User: This site on the energy transducer TonB from Capnocytophaga mixes nonpolar and charged side chains across helices, strands and loops. How can an antibody cover the greasy parts while compensating polar groups for the water they lose?

The target is: MKKYILILLTLLFVGFSYAQTEDKKEKTLEELIPPQFKECENINIPENKRFVCFKERLDKHVRDTFKYPEKAIKKKIVGRVDITFCINTDGTITTISVKAPHKLLENEAKRIIESLPTLIPAKDKDGKPTEVAITYPINFYLL

The starting antibody Fv is: VH: QVQLQQSGTELVMPGASVKMSCKASGYVFSFYYMHWVKQRPGQGLEWIGSIEPDGFFVSHNEKFKGKATLTVDESSSTAYMQLSSLTSEDSAVYFCSRSSLFQPFMAYWGQGTSVTVSS VL: DIVLTQSPAILSVSPGERVSFSCRASQNVKFFFHWYQQRTNESPRLIIKYISKLVSGIPSRFSGSGSGTDFTLSINSVESEDIADYYCQQSLESPYTFGGGTKLELK

Folding the sequences together gives this model.
Amino acid sequence: MKKYILILLTLLFVGFSYAQTEDKKEKTLEELIPPQFKECENINIPENKRFVCFKERLDKHVRDTFKYPEKAIKKKIVGRVDITFCINTDGTITTISVKAPHKLLENEAKRIIESLPTLIPAKDKDGKPTEVAITYPINFYLL
Amino acid sequence: QVQLQQSGTELVMPGASVKMSCKASGYVFSFYYMHWVKQRPGQGLEWIGSIEPDGFFVSHNEKFKGKATLTVDESSSTAYMQLSSLTSEDSAVYFCSRSSLFQPFMAYWGQGTSVTVSS
Amino acid sequence: DIVLTQSPAILSVSPGERVSFSCRASQNVKFFFHWYQQRTNESPRLIIKYISKLVSGIPSRFSGSGSGTDFTLSINSVESEDIADYYCQQSLESPYTFGGGTKLELK
């Protein structure tokens, strides 16, 4: 029996936007309403809970979709892949850059990210959909 | 009001280590990466690395792997950078800066920490 | 690593003149390209994000243009407060990199 291990998502942070931190909307130079998964859309969810929801759903997608390439197992190819993807104004996903130690790992990382469902896009200060990008690391380990 | 308050000037001996701080206020710390940038006279700006708000993930410029160690104390909204095995090449101003998790540009900057390694 | 090459190293101008700063990337950086201003003894300040988006609070005399590998920052009428070093930066991939800078000075 083959043993595979899906390893460590870089967006694993237990960061919480504290309920005590913002009574008012701060205007920042980023000027952004963050993107979301449709499952995270809820009128009464505090902003910090939406971010945690986004991260948990992204991490879950990667875990559920991950498949260690058979040739990479055979050749014992391991390493970290950094994948940068854009969430477009229509919520679709475009891979922008993949930095990987091997093409086999690069291809799997692209497949995982490109299989994301259409997301709720980010919006700028005027409520207009805007592009954003996320860099996501995927560690490929073998037991 | 977003502020990044950095620790004061360091005058240190070669071979020593220094740990500098960047205290964040006026925003939700857990929504942003903290970056560190080196500036030597005549060489411009050089990205050292970034750290997630919970300290779990660190991204390094390979040039600084082993030189710079990035950490955070989320409870105090403070990021740290330790420089080890100091040489004269490490004499510089070091900035912390913030980027959104979703927008990879550095919108807010600390005032800088000057490090001078005596020869 | 993605190399950003800024030119010229120094721009000398009179107040009211139009100036342009050039930055060339060693590979396509798509939209992940930004400009910073740094006055003497100050921290860098973001002025243009995503090639051409002016940051809130930056005067409208500043503009950015370009695509792919060739980028330009312009000031259509230089004022004395614009005297600074200007840096381009890419954030397409790690490590993030800056150009070498262009110094704007008065004649």

Reply: We can judge each candidate against the parent, meaning the best design so far. All structures and binding outcomes here are computed predictions, with no experimental measurement behind them. Numbering is sequential along each chain.

User: What happens with heavy-chain Phe102 to Arg?

Reply: This CDR-H3 phenylalanine nestles among target Pro34, Pro35, Phe51, Phe54, Val132 and Ile134, and makes a backbone hydrogen bond with Ala133. The replacement is predicted to be strongly deleterious. No reliable binding arrangement emerges, probably because a charge is costly to bury in so nonpolar a pocket.

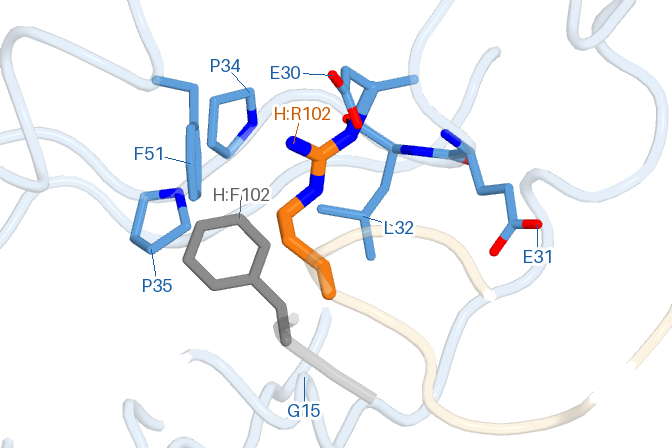
Heavy-chain Phe102 (gray) to Arg (orange), with target residues including Pro34, Pro35 and Phe51 in blue. The close-ups each come from a single predicted structure, whose polar contacts are dashed; the text counts only contacts that most of the models share.

User: And heavy-chain Tyr108 to Asn?

Reply: The tyrosine lies against target Leu29 and hydrogen-bonds to its backbone. Asparagine is predicted to destabilize the complex. Its placement is uncertain, but it may be too short for either interaction.

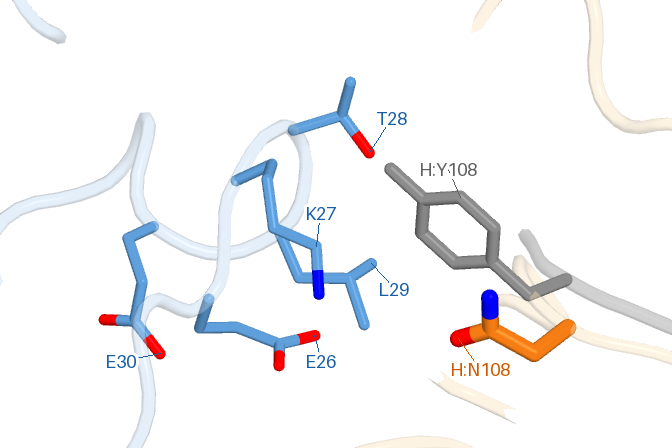
Heavy-chain Tyr108 to Asn, near target Thr28, Leu29 and Glu30.

User: How about heavy-chain Glu52 to Asp?

Reply: This CDR-H2 glutamate only grazes target Thr10 through Phe13. Shortening it is predicted to be deleterious and leaves the binding geometry unresolved. Such faint contacts do not explain the loss.

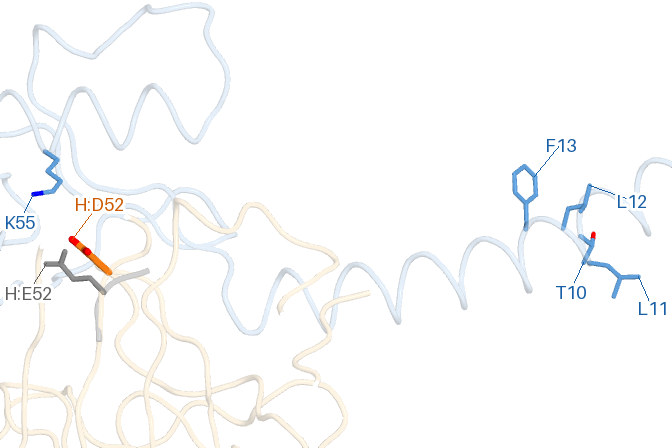
Heavy-chain Glu52 to Asp, with target Thr10 through Phe13 and Lys55.

User: What does light-chain Leu92 to Ala do?

Reply: The leucine, in CDR-L3, rests on target Ile96 while its backbone hydrogen-bonds to target Thr84. The prediction is deleterious, with no dependable model of the contacts. A methyl group probably cannot replace leucine's packing.

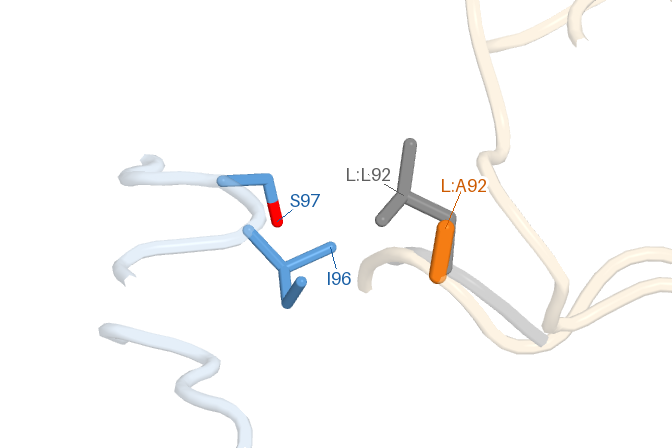
Light-chain Leu92 to Ala, beside target Ile96 and Ser97.

User: And heavy-chain Ala107 to Asn?

Reply: This CDR-H3 alanine touches target Leu29. The replacement is predicted to destabilize the complex. The new contacts are unclear, though a larger, polar amide plausibly fits poorly against leucine.

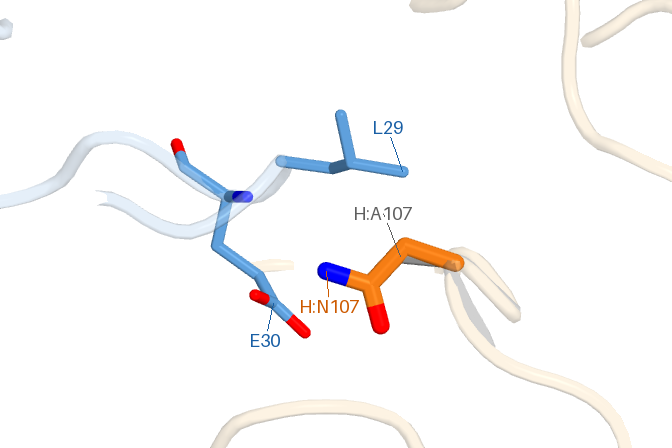
Heavy-chain Ala107 to Asn, overlaid on the parent's pose beside target Leu29 and Glu30.

User: What about light-chain Leu92 to Ser?

Reply: The parent still has leucine contacting target Ile96 and Thr84. Serine is also predicted to be deleterious, and cannot be placed reliably. Both small residues retain a backbone able to hydrogen-bond, so lost nonpolar bulk is the likelier cause.

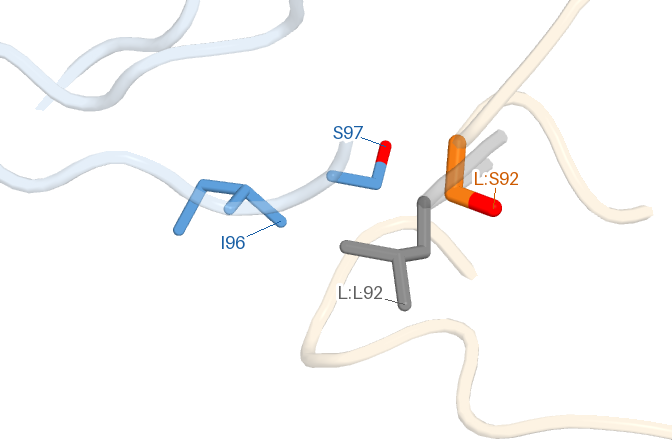
Light-chain Leu92 to Ser, beside target Ile96 and Ser97.

User: How does heavy-chain Val58 to Asp fare?

Reply: This CDR-H2 valine brushes target Arg80. The replacement is predicted to be neutral, so the parent stays. Aspartate hydrogen-bonds to that arginine through its backbone, but no salt bridge appears, which may be why the charge adds little.

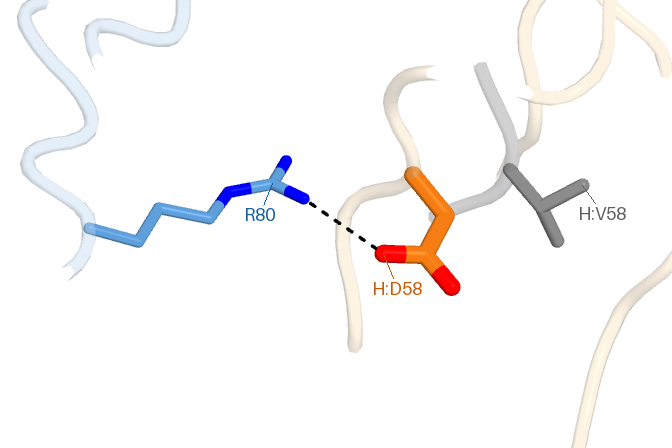
Heavy-chain Val58 to Asp, next to target Arg80.

User: And heavy-chain Arg98 to Ser?

Reply: At the base of CDR-H3, this arginine forms a salt bridge with target Glu30. Serine is predicted to destabilize the complex. The resulting geometry is uncertain, but a short, uncharged side chain presumably deprives the glutamate of its partner.

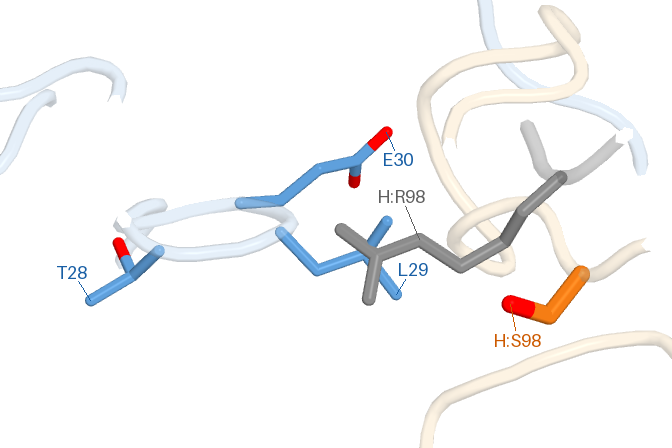
Heavy-chain Arg98 to Ser, near target Thr28, Leu29 and Glu30.

User: What about heavy-chain Phe102 to Met?

Reply: The ring occupies the nonpolar pocket that includes target Pro35, Phe51 and Phe54. Methionine is predicted to be strongly deleterious, with no trustworthy bound arrangement. Since both it and arginine fare badly, the pocket seems to need a broad, rigid ring as well as hydrophobicity.

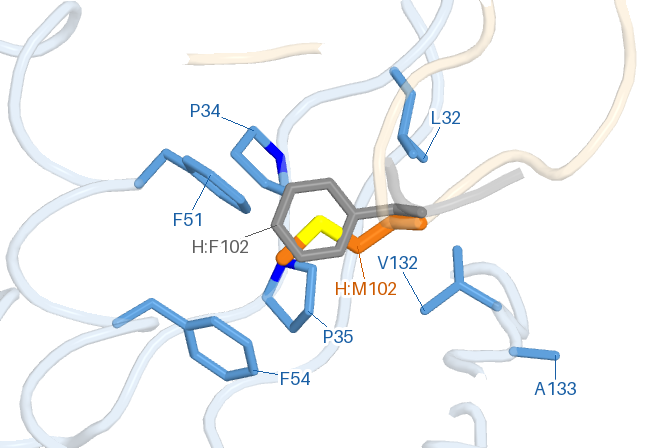
Heavy-chain Phe102 to Met, with target Pro34, Pro35, Phe51, Phe54 and Val132.

User: And heavy-chain Leu101 to Phe?

Reply: This CDR-H3 leucine contacts target Phe13 and Phe51. Phenylalanine is predicted to stabilize the complex, and this candidate becomes the parent. The ring meets target Phe51, Phe54 and Ile134, probably covering more of the patch its neighbor occupies. Meanwhile, heavy-chain Phe57 trades target Thr10 for Asp82 and Thr135.

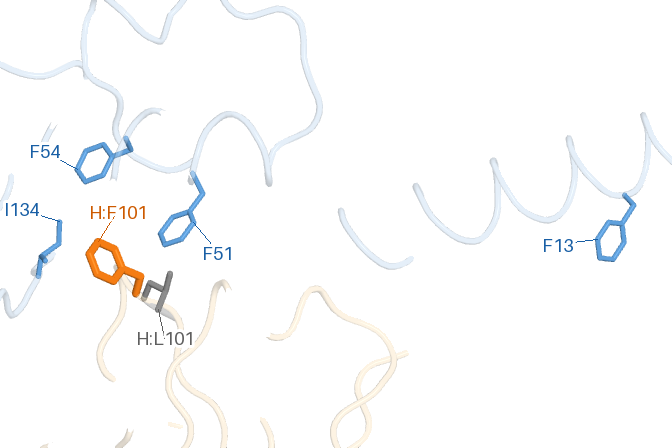
Heavy-chain Leu101 to Phe, with target Phe13, Phe51, Phe54 and Ile134.

User: What does light-chain Ser56 to Asn do?

Reply: The serine, in CDR-L2, skims target Leu29 and Glu31. The predicted effect is neutral, and serine stays. Asparagine is equally peripheral, which may explain the indifference, although heavy-chain Phe31 and Phe57 lose some packing elsewhere.

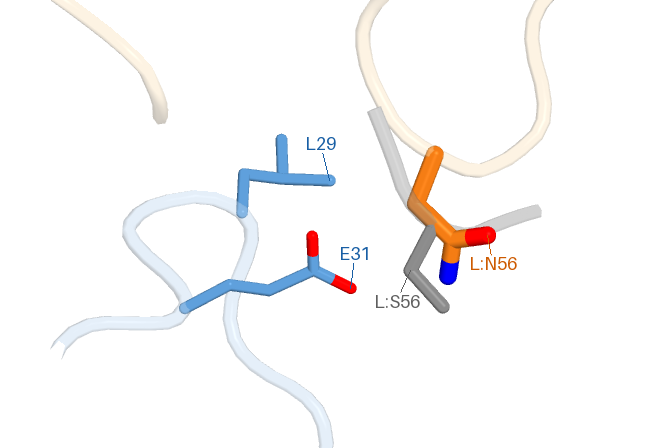
Light-chain Ser56 to Asn, near target Leu29 and Glu31.

User: How about heavy-chain Pro104 to Leu?

Reply: This CDR-H3 proline makes only glancing contact with target Ala133. Leucine is predicted to be beneficial and is carried forward. It has no persistent target contact itself, but the antibody shifts: light-chain Lys30 gains a salt bridge to target Glu131, and light-chain Phe32 meets target Cys86 and Glu131. Heavy-chain Phe31 leaves target Phe51, and heavy-chain Phe57 leaves target Arg80 and Asp82. Removing proline's backbone constraint may let the loop settle differently.

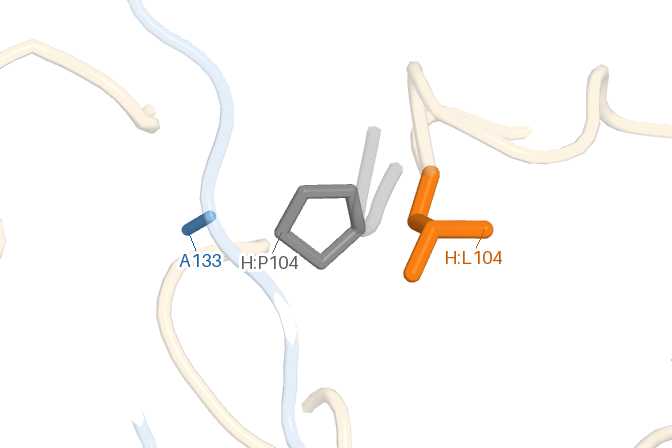
Heavy-chain Pro104 to Leu, near target Ala133.

User: What if heavy-chain Val28 to Thr, Phe31 to Asn and Asp54 to Tyr come together with light-chain Phe31 to Lys?

Reply: Heavy-chain Val28 and Asp54 have no lasting target contacts, heavy-chain Phe31 leans on target Asn48, and light-chain Phe31 on target Glu131. The combination is predicted to stabilize the complex and becomes the parent.

Heavy-chain Thr28 just reaches target Glu26. Heavy-chain Asn31 contacts target Glu47 and hydrogen-bonds to the Asn48 backbone, while heavy-chain Tyr54 meets target Phe16 and hydrogen-bonds to Asn48. Light-chain Lys31 hydrogen-bonds to target Thr130 and the Glu131 backbone, and heavy-chain Phe57 picks up target Lys55. Hydrogen-bonding groups probably suit these polar edges better than phenyl rings, but no single replacement can be credited.

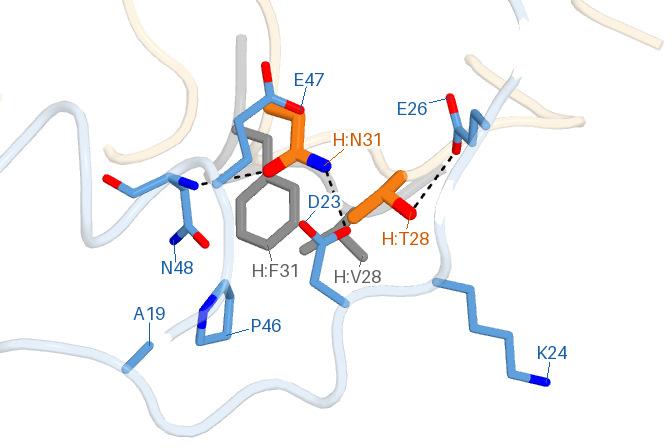
Heavy-chain Phe31 to Asn and Val28 to Thr, with target residues including Glu26, Glu47 and Asn48.

User: And heavy-chain Asn31 to His, Phe57 to Trp and Tyr108 to Met, together with light-chain Ser94 to Asn?

Reply: In the parent, heavy-chain Asn31 engages target Glu47 and Asn48, heavy-chain Phe57 touches target Lys55, and heavy-chain Tyr108 holds target Leu29 and Glu30. Light-chain Ser94 contacts target Thr135. This set is predicted to destabilize the complex severely and is dropped.

The antibody moves, with heavy-chain Trp57 against target Lys55, Tyr136 and Pro137, and the light-chain Asn94 backbone hydrogen-bonded to target Lys99. Heavy-chain His31 retains only faint contact, Met108 has nothing steady, and Phe105 and Ala107 lose their packing at the target's Leu29 and Glu30 loop. Releasing that loop is a plausible cause, though the individual effects cannot be separated.

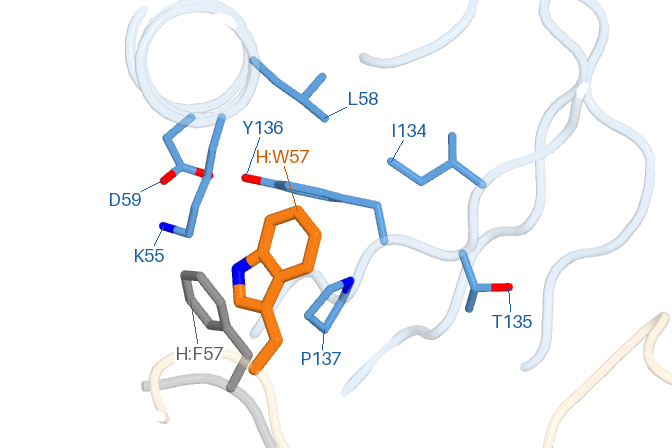
Heavy-chain Phe57 to Trp, with the parent overlaid on the new pose near target Lys55, Tyr136 and Pro137.

User: What about light-chain Glu93 to Gln?

Reply: This CDR-L3 glutamate touches target Thr84, hydrogen-bonds to Ser97 and forms a salt bridge with Lys99. Glutamine is predicted to be neutral, so the parent stays. It keeps the packing and hydrogen bond without the salt bridge, suggesting that this charge pair contributes little.

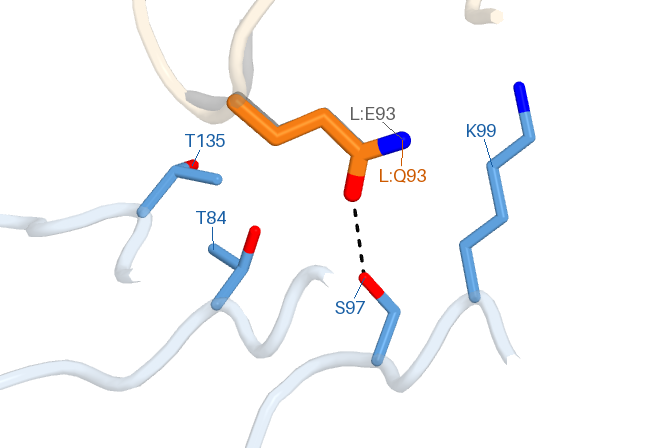
Light-chain Glu93 to Gln, with target Thr84, Ser97, Lys99 and Thr135.

User: Which design comes out best overall?

Reply: It carries heavy-chain Val28 to Thr, Phe31 to Asn, Asp54 to Tyr, Leu101 to Phe and Pro104 to Leu, plus light-chain Phe31 to Lys. Together these are predicted to be strongly beneficial relative to the start, with a confidently modelled interface.

Its sequence is: VH: QVQLQQSGTELVMPGASVKMSCKASGYTFSNYYMHWVKQRPGQGLEWIGSIEPYGFFVSHNEKFKGKATLTVDESSSTAYMQLSSLTSEDSAVYFCSRSSFFQLFMAYWGQGTSVTVSS VL: DIVLTQSPAILSVSPGERVSFSCRASQNVKKFFHWYQQRTNESPRLIIKYISKLVSGIPSRFSGSGSGTDFTLSINSVESEDIADYYCQQSLESPYTFGGGTKLELK

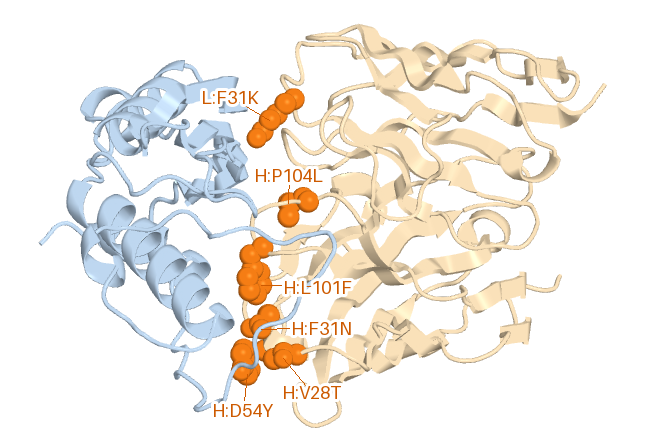
The final complex, with the target pale blue, the antibody pale orange and the replaced side chains as orange spheres.

User: So what does this target want from a binder?

Reply: The predictions favor an aromatic center, with phenylalanines at heavy-chain 101 and 102 against the nonpolar patch around target Phe51. They also favor a grip on the target's Leu29 and Glu30 loop, where heavy-chain Arg98 supplies positive charge, Ala107 a small nonpolar surface, and Tyr108 a ring that can hydrogen-bond. Light-chain 92 appears to need leucine's bulk against target Ile96.

Around that center, they prefer leucine to proline at heavy-chain 104 and, as a group, the hydrogen-bonding side chains of heavy-chain Asn31 and Tyr54 and light-chain Lys31, accompanied by heavy-chain Thr28. Heavy-chain 58 and light-chain 56 and 93 tolerate the replacements tried.

The predictions argue against a charged or flexible side chain at heavy-chain 102, a small one at light-chain 92, shortening heavy-chain Glu52, or loosening the hold on target Leu29 and Glu30.